# Antibody swaps against ribonuclease H

The target is ribonuclease H from Cyanobacteriota, possibly a single domain of it: MNETTNELVENMPREQRVGQLRNLIETLHIADEVANKGYLITSSELADLMDINASAVTSRGDHWVWRNWVVSRVRREGNQSAIRFC

The starting antibody Fv, numbered sequentially along each chain: VH: QVQLPESGPRLVKPSETLSLTCSVSGESINSSSYAWTWIRQHPGKGLEWIGNIDHTGNTNYSPSLKTRLTISIDTSKNQFYLRLNSATAADTAVYYCARALILEDDDRKIPIGIDVWGQGTTVTVSS VL: DIVMTQSPLSLPVTPGEPASISCRSSQSVMSEYGVNFLDWYLQKPGQSPQLLIYLGKIRASGVPDRFSGSGSGTYFTLKISRVEAEDVGVYYCMQSFQTPSTFGQGTKVEIK

Predicted complex (target, then binder):
């Protein structure tokens, strides 16, 4: 199964691999803009940005590392949290 | 309003144990959000970090004090404590308890930013 | 231990003018993922220290935006864009990258 695992990764169509890279780059650009501008976003918006369930965001502590940023819960607002990037 | 008053004997004889209590009000110390910290300031000098403890009882100590130092926590009383054995005149200082923010990095919990400080209590070690 | 060295040690200021304090560490306080474990504190006369900046650049809650932190690795700067009379006191940097956490020796800011 070693050859099959490597072939699945390498046999993904080039256009699909480039598309995934473009999506990643767009995600990083959004995060960088949020951080540089000091925007607050909701925990739901963060979950969408990270492509994960909102529960995975809300189960985290108040400050945690994601990629090259520190993600901070600034305050709770109803069922959501206000989130800051740094 | 979170407040962290320090209490304990203000005069300690040499060789005896310096013991302080920090009573946390306005929030529960039984929380993964914070580390509970002791800092001191010698007369006319700067700040010295002593150590911290989290809500599970995990501690970090200044190596220079580690052999004499115990920090403990009682979540049911919302208090944490400092014990420094074999006190000497060099331990004379203003002692602060404080709250530090926690940064999560994978499974690691790293104290950062000390955002709430007690008013400080002066402890004098003298014969 | 990581030694934190502040400059200047005494900083007379005129209200309304900018001020700058530097902090140099004997070794890097930056993590592999680029986070700087460097705080700035102010101790006003007769008061406990208060957090101004953490992680090198994040302003603590309630701290006016005239305070800003910058720098990376071994060299950090705290800037006050327009000094006010209430800003007098002793400023400390602190690293929390390596145990024990260590403070700089302090910079006394006072009105000329």
């Amino acid at each position: 199964m070693n050859e099959t695992t490597n072939e699945l990764v390498e046999n993904m169509p080039r256009e699909q691999r480039v598309g995934q890279l473009r999506n990643l780059i767009e995600t990083l650009h959004i995060a960088d803009e949020v951080a540089n501008k000091g925007y607050l976003i909701t925990s739901s918006e963060l979950a969408d940005l990270m492509d994960i369930n909102a529960s995975a965001v809300t189960s985290r502590g108040d400050h945690w590392v994601w990629r090259n940023w520190v993600v901070s819960r600034v305050r709770r607002e109803g069922n959501q949290s206000a989130i800051r990037f740094c | 309003q979170v407040q962290l008053p320090e209490s304990g004997p203000r005069l300690v004889k040499p060789s005896e144990t310096l013991s302080l209590t920090c009573s946390v009000s306005g929030e529960s110390i039984n929380s993964s959000s914070y580390a509970w910290t002791w800092i001191r300031q010698h007369p006319g000098k700067g700040l010295e970090w002593i150590g911290n403890i989290d809500h599970t009882g995990n501690t970090n100590y200044s190596p220079s004090l580690k052999t004499r130092l115990t920090i403990s926590i009682d979540t049911s009383k919302n208090q944490f404590y400092l014990r420094l054995n074999s006190a000497t005149a060099a331990d004379t200082a203003v002692y602060y308890c404080a709250r530090a923010l926690i940064l999560e990095d994978d499974d690691r919990k790293i104290p950062i930013g000390i955002d709430v400080w007690g008013q400080g209590t002066t402890v004098t070690v003298s014969s | 231990d990581i030694v934190m060295t502040q400059s200047p040690l005494s900083l007379p200021v005129t209200p309304g003018e900018p001020a700058s304090i530097s902090c140099r560490s004997s070794q890097s306080v930056m993590s592999e993922y680029g986070v700087n474990f460097l705080d700035w504190y102010l101790q006003k006369p007769g008061q406990s220290p208060q957090l101004l900046i953490y992680l090198g650049k994040i302003r603590a809650s309630g701290v006016p935006d005239r305070f800003s932190g910058s720098g990376s690795g071994t060299y950090f700067t705290l800037k006050i864009s327009r000094v006010e009379a209430e800003d007098v006191g002793v400023y400390y940097c602190m690293q929390s990258f390596q145990t024990p956490s260590t403070f700089g020796q302090g910079t006394k800011v006072e009105i000329k």

All structures and binding outcomes here are computer predictions, not measurements.

## VL Tyr33 to Arg

When you put arginine in place of VL Tyr33, in CDR-L1, predicted affinity rises. Both side chains pack on target Val65, so the contacts leave the gain unexplained. This candidate becomes the template for further swaps.

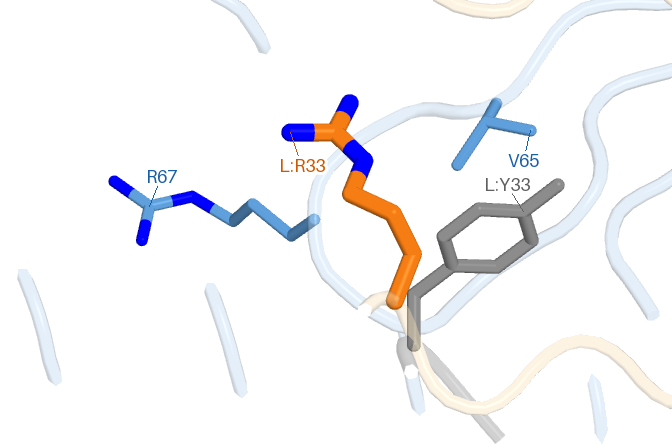
Arginine in place of VL Tyr33 near target Val65 and Arg67, with the old side chain gray, the new one orange and target residues blue. Each close-up shows one of several predicted models, with close polar atoms joined by dashes; the discussion ignores those that don't recur across predictions.

## VH Ile102 to Tyr, Glu104 to Met, Asp106 to Asn; VL Leu55 to Met

With tyrosine in place of VH Ile102, methionine in place of VH Glu104 and VL Leu55, and asparagine in place of VH Asp106, the modelled interface weakens.

In CDR-H3, Met104 keeps the backbone hydrogen bonds to target His63 and Val65 and the packing on Trp64, but loses glutamate's bond to the Gly61 backbone. Tyr102 still only grazes target His63, Asn106 loses a faint contact with target Arg60, and VL Met55 still packs on target Val70. Neighboring contacts also shift, and no single swap can be blamed. The template stays.

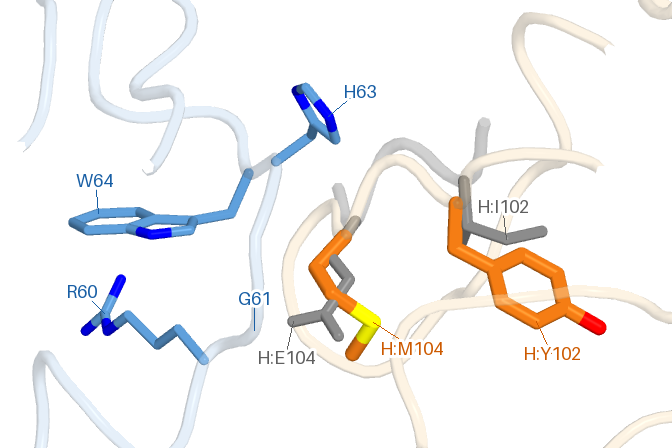
Methionine in place of VH Glu104 and tyrosine in place of VH Ile102, with target Arg60, Gly61, His63 and Trp64.

## VL Ile58 to Tyr

The candidate with tyrosine in place of VL Ile58 is predicted to bind less strongly. This CDR-L2 position still packs on target Cys86, but VL Val35 loses target Val65. The larger ring may nudge VL out of position, and the template keeps isoleucine.

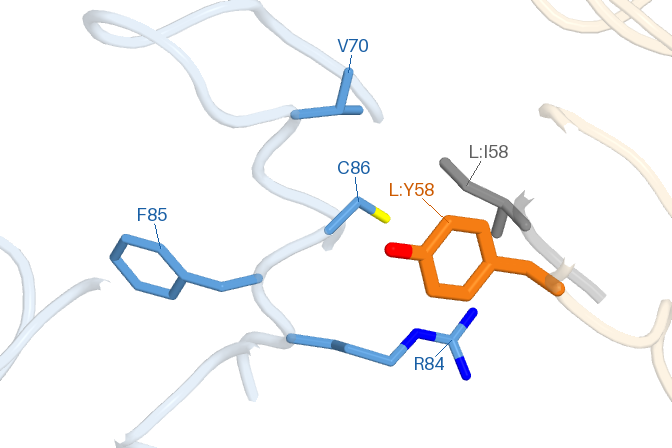
Tyrosine in place of VL Ile58, with target Val70, Arg84, Phe85 and Cys86.

## VH Glu104 to Ala; VL Arg33 to Trp

With alanine in place of VH Glu104 and tryptophan in place of VL Arg33, predicted binding strength is far below the template's. No reliable binding arrangement emerges. Alanine offers little to pack on target Trp64, and tryptophan may crowd target Val65, but their effects cannot be separated. Neither is kept.

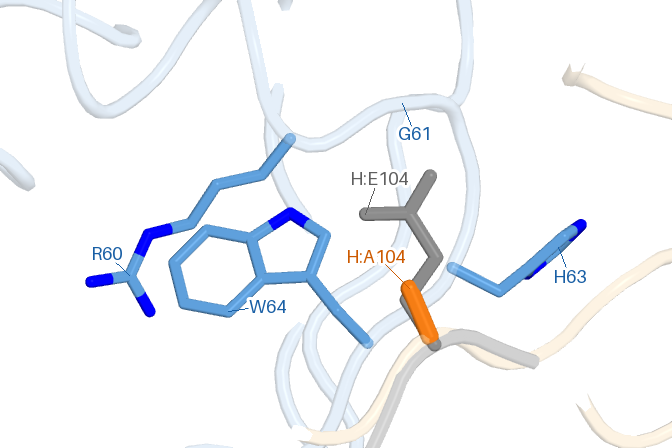
Alanine in place of VH Glu104, with target Arg60, Gly61, His63 and Trp64.

## VH Leu103 to Tyr, Glu104 to Pro, Asp105 to Met; VL Tyr54 to Thr

Putting tyrosine, proline and methionine in place of VH Leu103, Glu104 and Asp105, with threonine in place of VL Tyr54, seems to hurt predicted binding badly. The complex is too uncertain to read.

In the template, VH Leu103 packs on target His63, Trp64, Val65 and Val70, VH Asp105 rests on Val65, and VL Tyr54 brushes His63. Proline lacks a backbone NH, so it could disrupt the pairing of VH 104 with the target strand. All four swaps are dropped.

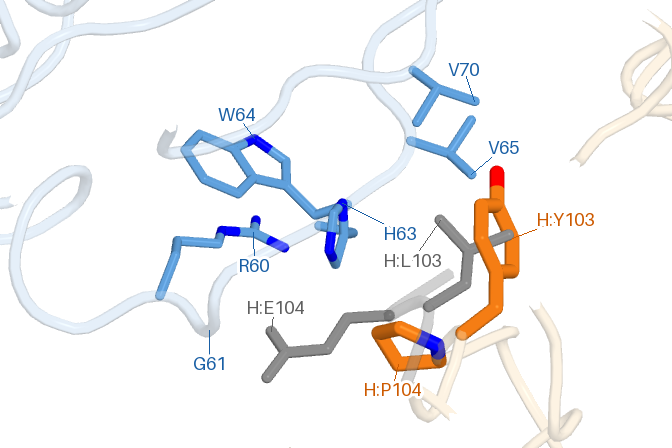
Tyrosine and proline in place of VH Leu103 and Glu104, overlaid on the earlier pose, with target Arg60, Gly61, His63, Trp64, Val65 and Val70.

## VH Asp106 to Tyr; VL Tyr54 to Ser

When you put tyrosine in place of VH Asp106 and serine in place of framework residue VL Tyr54, computed affinity falls. Their light contacts with target Arg60 and His63, respectively, disappear. Such marginal losses explain little, though the original residues may help support the binding loops. The template is unchanged.

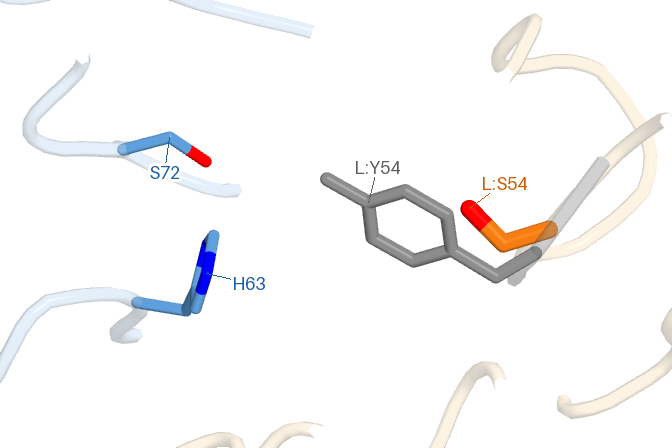
Serine in place of VL Tyr54, with target His63 and Ser72.

## VH Glu104 and Asp105 to Tyr

With tyrosine in place of both VH Glu104 and Asp105, the predicted interface is about as strong as before. VH Tyr104 trades the hydrogen bond to target Gly61 for packing there, while keeping the Trp64 contact and backbone pairing. VH Tyr105 packs on target Val65, as aspartate does.

Elsewhere, VL Arg33 gains hydrogen bonds to target Arg67 and Asn68, while VH Leu103 loses target Val70. Gains and losses may cancel, and the template stands.

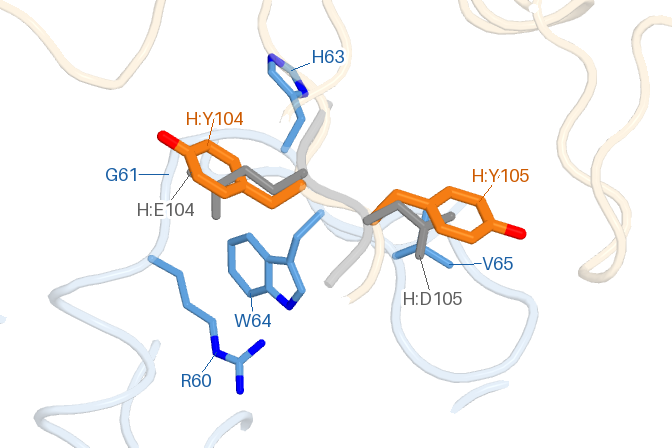
Tyrosine in place of VH Glu104 and Asp105, with target Arg60, Gly61, His63, Trp64 and Val65.

## VH Leu101 to Ser, Asp106 to Ile; VL Tyr54 to Pro, Ile58 to Met

The candidate with serine and isoleucine in place of VH Leu101 and Asp106, and proline and methionine in place of VL Tyr54 and Ile58, is expected to bind far less strongly.

Small, polar VH Ser101 hardly reaches target His63, where leucine packs. VH Ile106 and VL Pro54 make no lasting contact, and VH Glu104 loses its bond to target Gly61. VL Met58 adds target Arg84 to its Cys86 contact, but this and other new contacts apparently cannot compensate. Nothing carries forward.

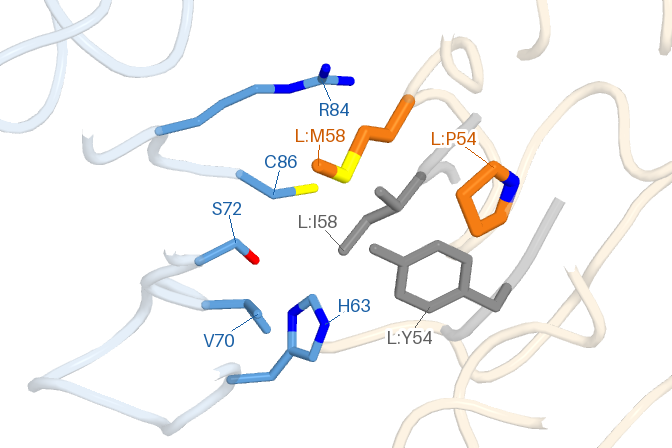
Methionine in place of VL Ile58 and proline in place of VL Tyr54, with target His63, Val70, Ser72, Arg84 and Cys86.

## VH Leu103 to Tyr

With only tyrosine in place of VH Leu103, predicted binding strength lies far below the template's. The antibody has no dependable placement. Leucine nestles among target His63, Trp64, Val65 and Val70, where a long, rigid ring probably fits poorly. This swap alone could account for the large drop in the earlier candidate containing it. Leucine stays.

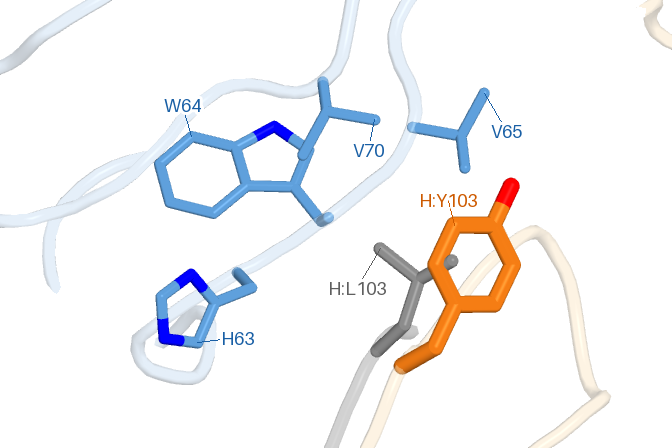
Tyrosine in place of VH Leu103, overlaid on the earlier pose, with target His63, Trp64, Val65 and Val70.

## VH Ser33 to Asn; VL Val35 to Ile

Asparagine in place of VH Ser33, together with isoleucine in place of VL Val35, seems to help predicted binding. In CDR-H1, the template's serine only skims target Asp62, whereas asparagine packs on it and hydrogen-bonds to its backbone. In CDR-L1, isoleucine's extra carbon extends the hydrophobic contact from target Val65 to Val70. Either could contribute, and both enter the template.

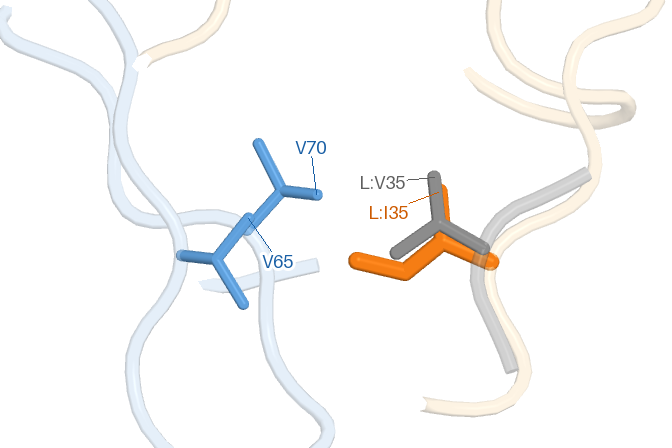
Isoleucine in place of VL Val35, with target Val65 and Val70.

## VL Thr99 to Leu

When you put leucine in place of VL Thr99, predicted affinity holds. Neither residue makes steady contact with the target from this CDR-L3 position, which fits the result. The template keeps threonine.

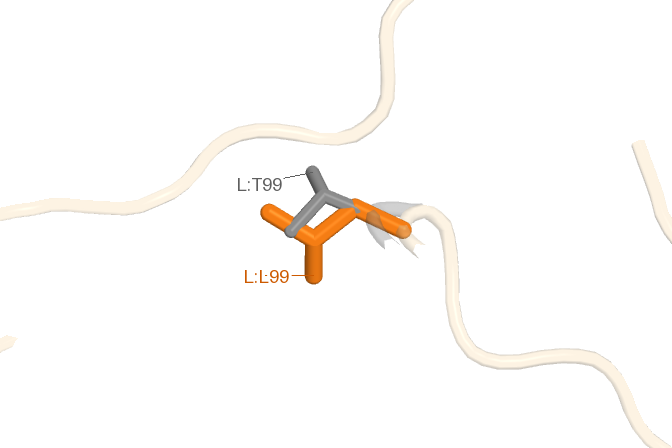
Leucine in place of VL Thr99, with no target residue close enough to draw.

## VL Ile35 to Asp, Tyr54 to Met, Leu55 to Tyr, Ile58 to Leu

With aspartate, methionine, tyrosine and leucine in place of VL Ile35, Tyr54, Leu55 and Ile58, respectively, the modelled interface becomes far weaker. No trustworthy pose remains. In the template, VL Ile35, Leu55 and Ile58 all pack on target Val70. Adding charge and bulk around this hydrophobic spot is a plausible cause, though no swap is isolated. All are discarded.

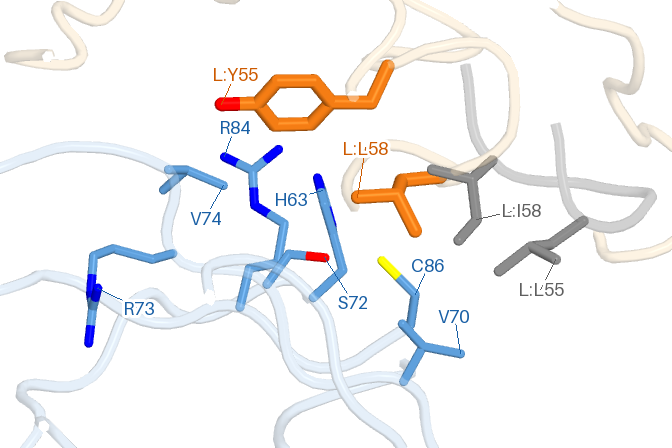
Leucine in place of VL Ile58 and tyrosine in place of VL Leu55, with target His63, Val70, Ser72, Arg73, Val74, Arg84 and Cys86.

## VH Ile102 to Val, Leu103 to Pro

The candidate with valine in place of VH Ile102 and proline in place of VH Leu103 is predicted to bind much less strongly. Its placement is unresolved. Since VH Ile102 only brushes target His63, proline is the likelier cause: it removes leucine's reach and constrains the backbone beside the strand pairing. The template stays.

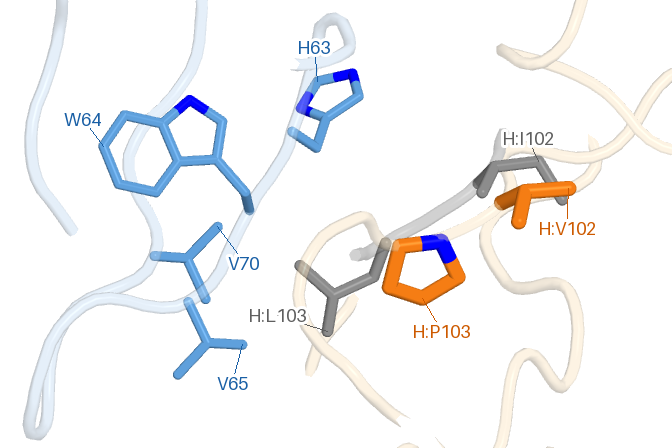
Proline and valine in place of VH Leu103 and Ile102, overlaid on the earlier pose, with target His63, Trp64, Val65 and Val70.

## VH Glu104 to Phe, Asp105 to Tyr; VL Thr99 to Leu, Ser101 to Asn

With phenylalanine and tyrosine in place of VH Glu104 and Asp105, and leucine and asparagine in place of VL Thr99 and Ser101, predicted binding strength exceeds the template's.

VH Phe104 gives up the bond to target Gly61 but packs on Gly61 and Trp64, preserving the backbone pairing. VH Tyr105 packs on target Val65, and neither VL swap makes steady contact. VH Asn33 gains another hydrogen bond to target Asp62, while VH Leu103 loses target Val70 and VL Arg33 loses target Val65.

Aromatic packing may help, but the earlier tyrosine pair only broke even, so the credit remains uncertain. All four swaps join the template.

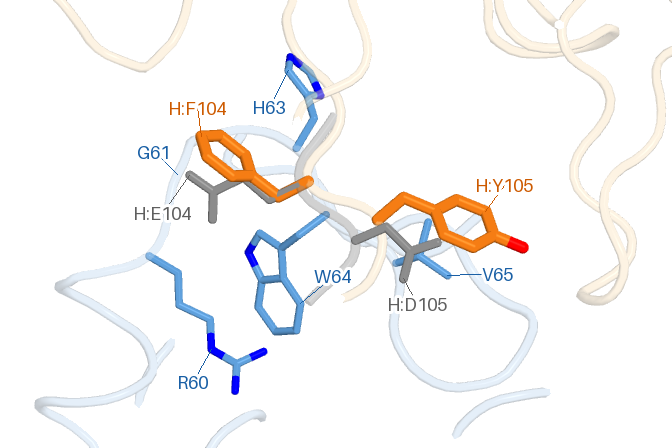
Phenylalanine and tyrosine in place of VH Glu104 and Asp105, with target Arg60, Gly61, His63, Trp64 and Val65.

## VL Arg33 to Tyr

Tyrosine in place of VL Arg33 seems to hurt predicted binding. Arginine here hydrogen-bonds to the backbone of target Arg67 and, through its own backbone, to target Asn68. Tyrosine exchanges these bonds for packing on target Val65. The polar contacts appear more valuable in this setting, and arginine stays.

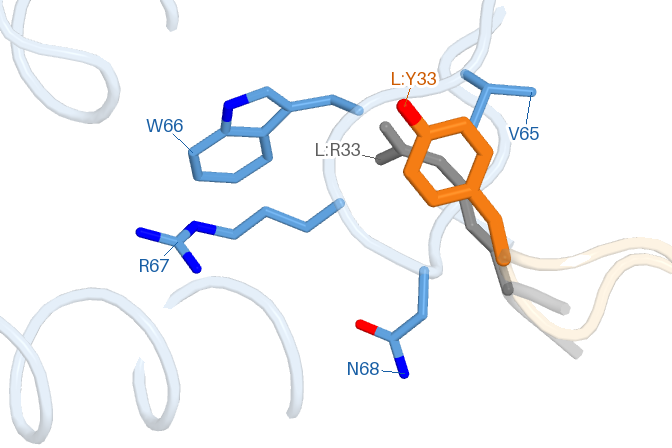
Tyrosine in place of VL Arg33, with target Val65, Trp66, Arg67 and Asn68.

## The resulting design and what the target wants

The best design carries VH Asn33, Phe104 and Tyr105, with VL Arg33, Ile35, Leu99 and Asn101. It is predicted to bind far better than the start, with moderate confidence in the interface.

Its sequence: VH: QVQLPESGPRLVKPSETLSLTCSVSGESINSSNYAWTWIRQHPGKGLEWIGNIDHTGNTNYSPSLKTRLTISIDTSKNQFYLRLNSATAADTAVYYCARALILFYDDRKIPIGIDVWGQGTTVTVSS VL: DIVMTQSPLSLPVTPGEPASISCRSSQSVMSERGINFLDWYLQKPGQSPQLLIYLGKIRASGVPDRFSGSGSGTYFTLKISRVEAEDVGVYYCMQSFQLPNTFGQGTKVEIK

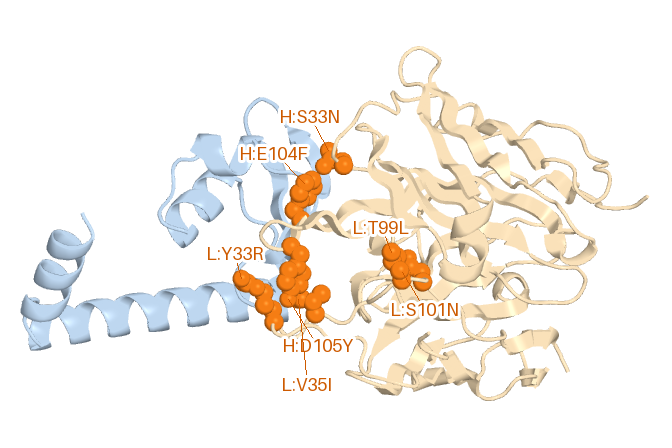
The whole final complex, with the target pale blue, the binder pale orange and side chains that differ from the start as orange spheres.

The predictions favor a CDR-H3 that pairs with the target strand at His63 and Val65 through the backbone of VH 104. That position accommodates an aromatic ring against target Gly61 and Trp64, as VH 105 does against Val65. Leucine is favored at VH 103, and VH Leu101 adds packing on target His63.

Around this core, they favor aliphatic side chains at VL 35, 55 and 58 to cover target Val65, Val70 and Cys86. Hydrogen-bonding residues suit the edges: VH Asn33 at target Asp62, and VL Arg33 at target Arg67 and Asn68.

The predictions most clearly disfavor tyrosine at VH 103, VL 58 or VL 33. Proline at VH 103 or 104, alanine at VH 104, serine at VH 101, charge at VL 35 and replacing VL Tyr54 also look unfavorable, though each appears only alongside other swaps.